Mutations in an antibody Fv against a NusG-like domain

The target was the NusG-like N-terminal domain-containing protein of Dehalococcoides mccartyi.

Target sequence: MTVKQKNWYVVHTYSGHEERVRKGLEERIKSMDAEDDIERVVLPTEEEVEVKNGQRRTIRKKILPGYVLVQMNMNDKSWTIVRNTPGVTGL

Starting Fv, numbered sequentially along each chain: VH: EVQLVESGGGLVQPGGSLRLSCAASGFTDSLSETHWVRQAPGKGLEWVAYIFPLVGTTDYADSVKGRFTISADTSKNTAYLQMNSLRAEDTAVYYCARRPIIVLGEPPENYMYWGQGTLVTVSS VL: DIQMTQSPSSLSASVGDRVTITCRASQDVYNFFAWYQQKPGKAPKLLIYSASTLQSGVPSRFSGSGSGTDFTLTISSLQPEDFATYYCQQYDGTRLTFGQGTKVEIK

Backbone model:
């Protein structure tokens, strides 16, 4: 039996709090011993070329402002961890 | 109206290559998962591969790993399946399917949309 | 991979019959589960998703039930257009897997 690859869920956050929520989730996952249920927390970004002061540079921009991605099994434990993380909204 | 259109199927000899395309229209986002599912003549459905552009992840069925490569051009809302080292057992209708992004706390309107398929025949 | 086992592999039935098809997943898939209908030469058509939610445009004679590992598709009164092959499918995870199919034939 191969291990099930967990689904990805989009989690709404207050705008500008995405990194804070990601860190808060990661801390709660560890403190509540939930690594078997919540595998990854990702803030999706893409590379973009920006011209500033006549210089070209590569930056990383958030693809979905106001959202964080979570790869997890859906159950009461994982739901509760996500719902109760400061900065998560809409739950 | 949501539509998925596969193209690129055809007849190819064993060991050959083909590139399938899955063009999407009518979707509100271009970052959702695209899956390829195939059906050999007279057989059931077999998942082949997926790409999730939002995260940048891919995965493959064991039967095609190392031979097939899935990719996406999100600016064109199109996914591709590059099939190399083709074998007779790869003969199938290849369907693409799009799984909408799952937003926690919101039910999806439709869990998955399907194309009409493109036939790949691998024979000498 | 999550194995999906359908029963029966085939059945014969008459118009008006109640038809029941079952599917067992090798592990808990919660309600991330769907039923499809497929006619020869056509792509699969979604009937039921989330285990029991009827897809828009699908007749109410189709219903789905179950959760976790055991799922059932019921056709309350079989119609001529319902003779087809039916597939169960799980989507609890990134890898999709399908049952082997159930062929419903006219008796």

All structures and binding effects were computed rather than measured, and may be mistaken.

The first trial changed VL Asp92 to Tyr and VL Gly93 to Asp, and was computed to be favorable. Position 92 gave up a salt bridge to target Lys4, but the tyrosine lay against target Asn73 and Met74 and hydrogen-bonded to the Met74 backbone, which plausibly repaid the loss. A backbone hydrogen bond to target Asn7 shifted from position 93 to 92. This design became the reference.

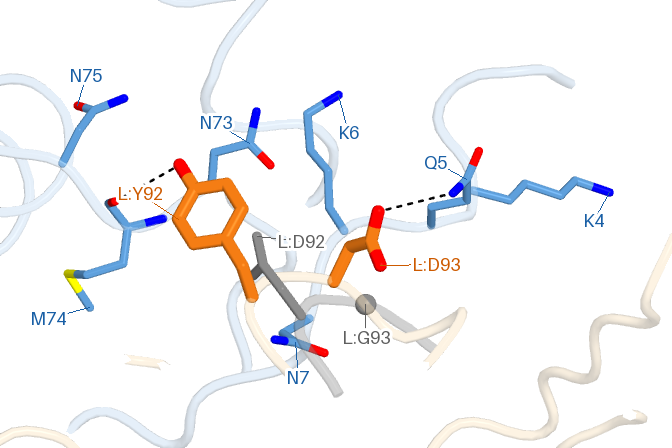
VL Asp92 to Tyr and Gly93 to Asp near target Lys4, Asn7 and Met74, with old side chains gray, new ones orange and target residues blue. Here and below, any dashes link polar atoms that lie close in one sampled model; the description keeps to bonds found in a majority of the models.

VH Ile102 to Thr with VH Leu104 to Ala was computed to be unfavorable. Both positions kept their backbone hydrogen bonds with target Val10. Alanine touched target Trp79 but lost leucine's contacts with Tyr9 and Val11, suggesting that the backbone pairing benefited from nonpolar bulk around it.

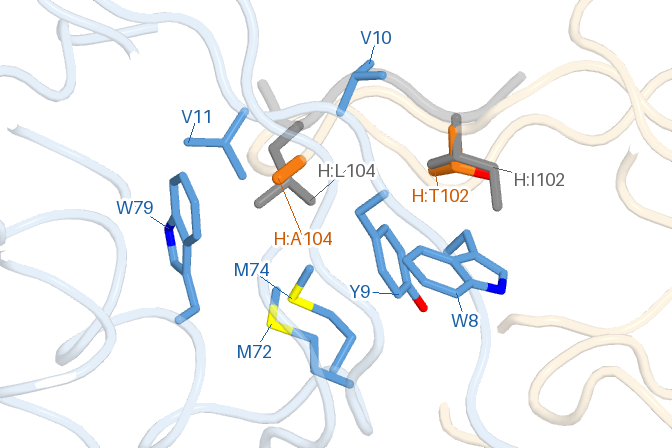
VH Ile102 to Thr and Leu104 to Ala beside target Tyr9, Val10 and Val11.

Changing VL Tyr91 to Lys and VL Asp93 to Ser gave a favorable prediction, and both were carried forward. Position 91 still bonded to target Asn7 through its backbone. Aspartate had only grazed the target, whereas serine hydrogen-bonded to the backbone of target Gln5, the likelier source of the gain.

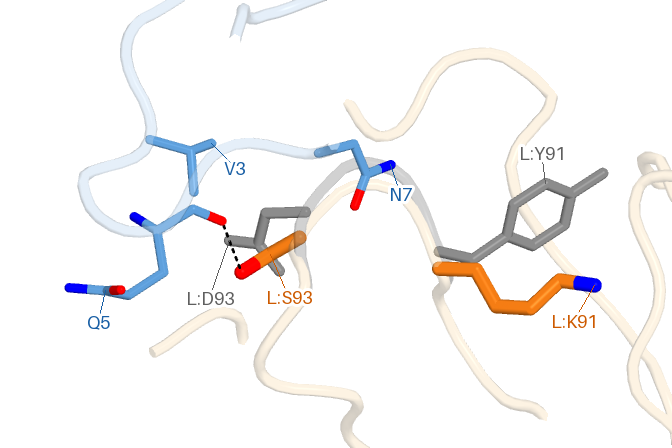
VL Tyr91 to Lys and Asp93 to Ser near target Gln5 and Asn7.

Next, VH Leu54 to Val and the reversion of VL Lys91 to Tyr were together computed to be favorable. The shorter valine kept target Pro44 but released Leu64 and Leu69. VH Leu31 now met target Leu64, and VH Ile101 gained target Trp8 and Tyr9, perhaps because the loops settled closer. Position 91 kept its backbone bond. This variant became the reference.

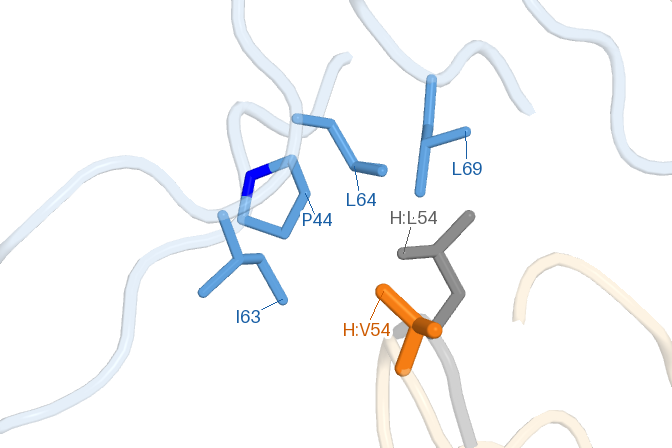
VH Leu54 to Val beside target Pro44, Leu64 and Leu69.

VH Leu104 to Asn with VL Tyr92 to Val was computed to be strongly unfavorable, and no reliable complex emerged. In the reference, the leucine lay against target Tyr9, Met74 and Trp79, and the tyrosine against Val3 and Met74. A polar amide probably suited that nonpolar patch poorly, and valine lacked tyrosine's reach.

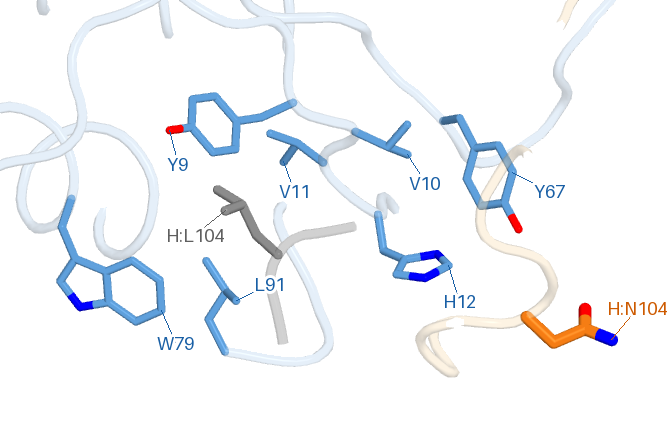
VH Leu104 to Asn, overlaid on the reference pose, near target Tyr9 and Trp79.

The prediction for VH Gly105 to Ala with VL Tyr30 to Phe was also markedly unfavorable. Alanine gained contact with target Leu91, phenylalanine retained Asn75, and VH Leu104 touched more nonpolar residues. However, VH Val103 lost target Val10, and VL Thr94 lost a hydrogen bond to the target Gln5 backbone. These mixed changes did not clearly explain so large a penalty.

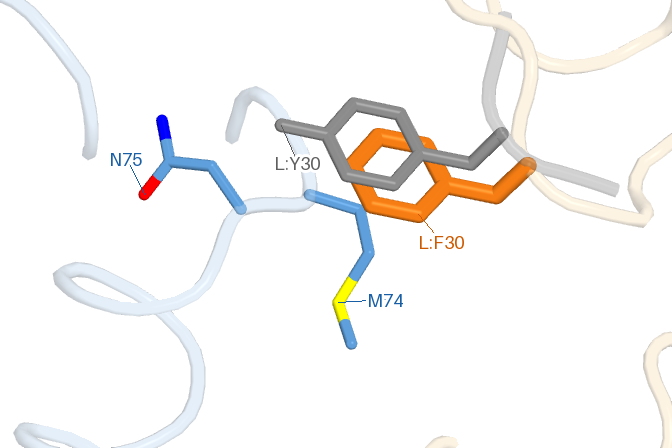
VL Tyr30 to Phe beside target Met74 and Asn75.

Pairing VH Ile101 to Gln with VL Tyr92 to Val was computed to be highly unfavorable. The variant could not be placed with confidence. Isoleucine had covered target Trp8, Tyr9 and Val10, so added polarity there and removal of the VL tyrosine could each have contributed.

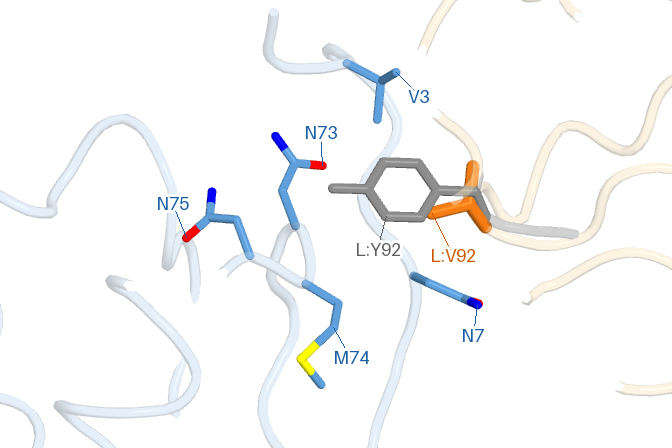
VL Tyr92 to Val, overlaid on the reference pose, near target Val3 and Met74.

VH Leu104 to His and VH Gly105 to Leu gave a strongly unfavorable prediction, with no dependable binding geometry. Histidine may have been too polar for leucine's site, and a bulky replacement for glycine may have crowded the loop near target Gly90 and Leu91.

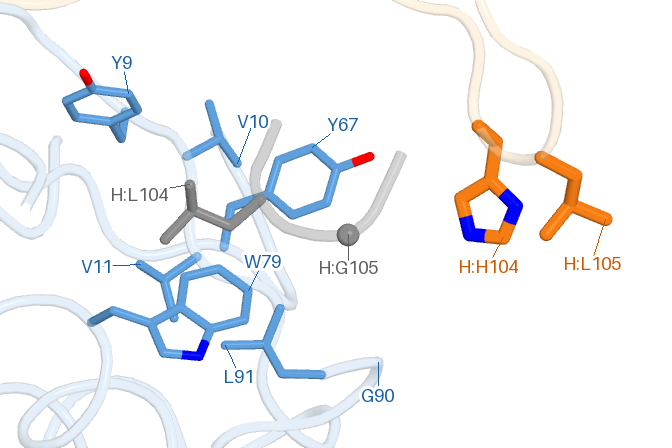
VH Leu104 to His and Gly105 to Leu, overlaid on the reference pose, near target Trp79 and Leu91.

For VH Glu106 to Ser with VL Tyr92 to Phe, the computed effect was sharply unfavorable. Serine lost glutamate's hydrogen bond to target His12. Phenylalanine still touched target Val3 and Met74 but had no hydroxyl for the Met74 backbone. With the ring contacts preserved, lost hydrogen bonds seemed the likely cost.

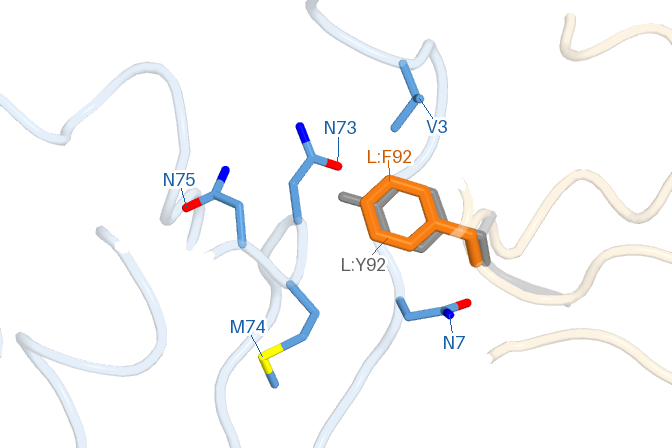
VL Tyr92 to Phe beside target Val3 and Met74.

VH Val103 to Ile with VL Tyr92 to Glu was computed to be very unfavorable. Isoleucine kept valine's contacts with target Val10 and His12. Glutamate restored a salt bridge to target Lys4 but gave up Val3 and Met74, again suggesting that an ion pair was worth less here than the tyrosine.

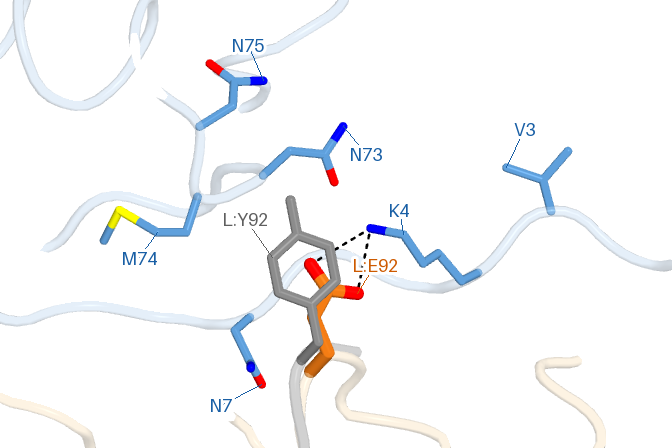
VL Tyr92 to Glu near target Val3, Lys4 and Met74.

Mutating VH Gly105 to Asp and VH Glu106 to Asp was predicted to be strongly unfavorable. Asp105 met target Trp79 and Leu91 and formed a salt bridge with Arg83, while the shorter Asp106 lost the bond to target His12. That loss, or placing a charge against nonpolar residues, may have outweighed the bridge.

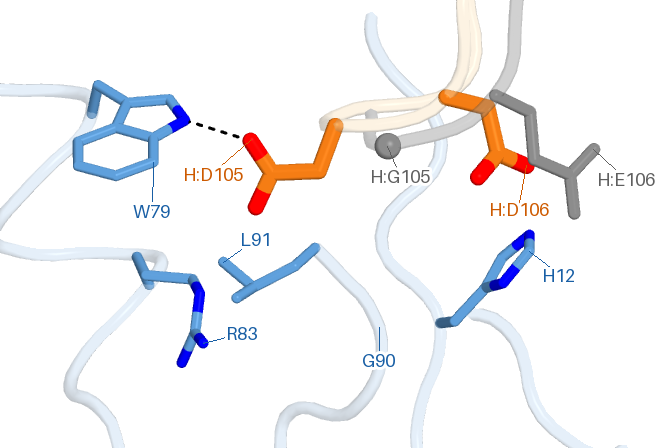
VH Gly105 to Asp and Glu106 to Asp near target His12, Trp79 and Arg83.

Returning VH Val54 to Leu while changing VH Leu104 to Ile was computed to be highly unfavorable, and left the pose uncertain. Leu54 had been accommodated earlier, so suspicion fell on Ile104, whose branch close to the backbone might have disturbed the pairing with target Val10.

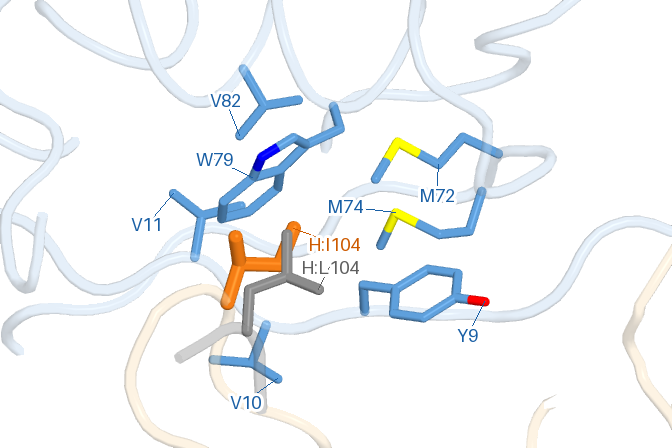
VH Leu104 to Ile, overlaid on the reference pose, near target Val10, Met74 and Trp79.

VL Tyr91 to Ile with VL Tyr92 to Phe had a markedly unfavorable computed effect. Position 91 and VH Arg99 both lost hydrogen bonds to target Asn7. Phenylalanine bonded to Asn7 through its backbone but lost target Val3 and Met74, and VL Ser93 released target Gln5. The surrounding polar network appeared to have loosened.

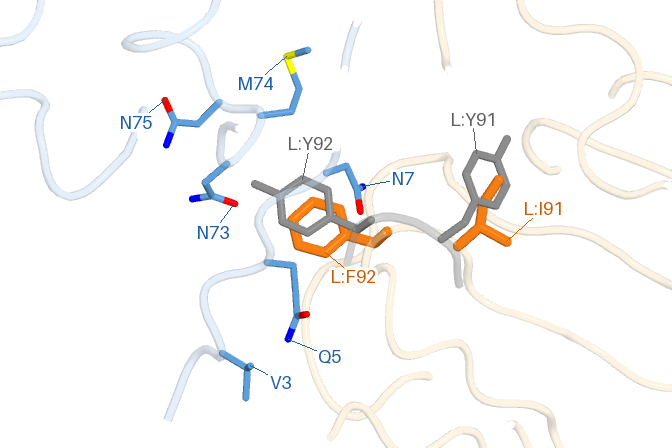
VL Tyr91 to Ile and Tyr92 to Phe near target Gln5, Asn7 and Met74.

VH Thr57 to Tyr with VH Asp59 to Thr was computed to be roughly neutral, and the reference stood. Both positions had been marginal to the interface. Tyrosine now lay against target Trp8 and hydrogen-bonded to Gln71, and threonine met target Gln5, but the added contacts brought no clear predicted benefit.

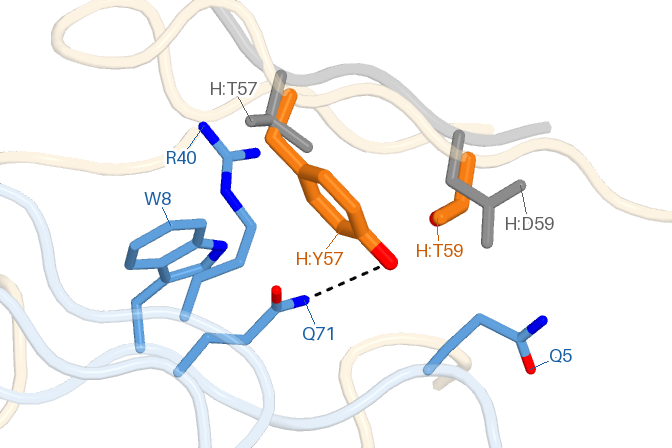
VH Thr57 to Tyr and Asp59 to Thr near target Gln5, Trp8 and Gln71.

The combination of VH Ile102 to Leu and VL Tyr30 to Phe was computed to be strongly unfavorable. Leucine preserved the contacts with target Tyr9 and Val10, while phenylalanine only brushed Asn75. Elsewhere VH Leu104 gained contacts, but VH Val103 lost target Val10, and VL Ile2 and Tyr92 lost target Val3. These conservative mutations may have shifted the whole interface.

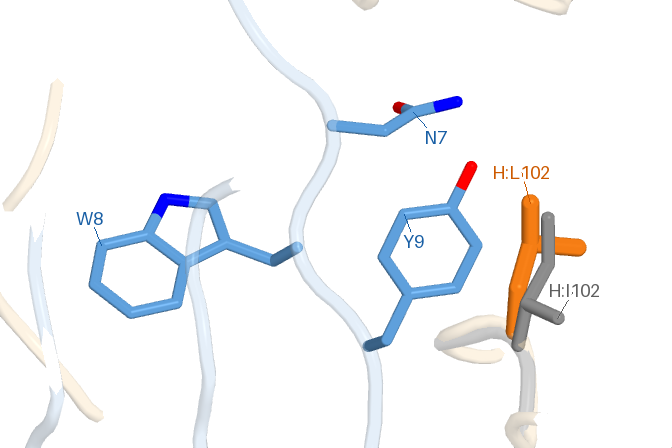
VH Ile102 to Leu beside target Asn7, Trp8 and Tyr9.

VH Ile102 to Phe with VH Val103 to Thr gave a very unfavorable prediction and no trustworthy complex. The ring may have been too large beside target Tyr9, and threonine introduced a hydroxyl where valine had rested against target Val10 and His12.

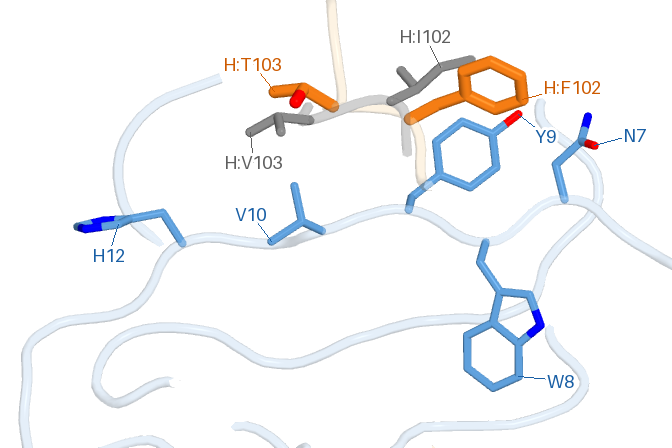
VH Ile102 to Phe and Val103 to Thr near target Tyr9, Val10 and His12.

The best design came from the fourth trial and carried VH Leu54 to Val, VL Asp92 to Tyr and VL Gly93 to Ser. It was computed to be far more favorable than the start, with a confidently modelled interface.

Final sequence: VH: EVQLVESGGGLVQPGGSLRLSCAASGFTDSLSETHWVRQAPGKGLEWVAYIFPVVGTTDYADSVKGRFTISADTSKNTAYLQMNSLRAEDTAVYYCARRPIIVLGEPPENYMYWGQGTLVTVSS VL: DIQMTQSPSSLSASVGDRVTITCRASQDVYNFFAWYQQKPGKAPKLLIYSASTLQSGVPSRFSGSGSGTDFTLTISSLQPEDFATYYCQQYYSTRLTFGQGTKVEIK

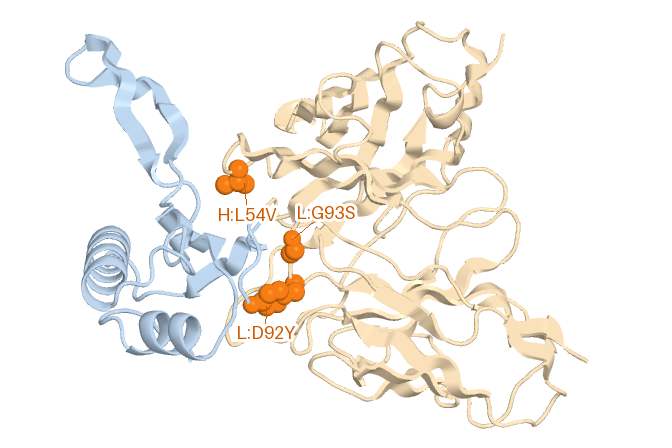
The final complex, with the target pale blue, the binder pale orange and side chains that differ from the start as orange spheres.

Because mutations came in pairs, preferences at single positions remained inferences. The predictions favored a VH loop that paired its backbone with target Val10 and covered that strand with the aliphatic side chains of Ile101, Ile102, Val103 and Leu104, the last reaching target Met74 and Trp79. They also favored glycine at VH 105, a glutamate at VH 106 long enough to reach target His12, and a compact nonpolar residue at VH 54 against target Pro44.

In VL, the predictions favored tyrosine at 92, offering both a ring and a hydroxyl to target Met74, and a small hydrogen-bonding serine at 93, within a loop bonded to target Gln5 and Asn7. They argued against an acid at VL 92, and against polar, smaller or differently branched residues in the aliphatic VH stretch. New salt bridges and extra peripheral contacts were not enough to improve predicted binding.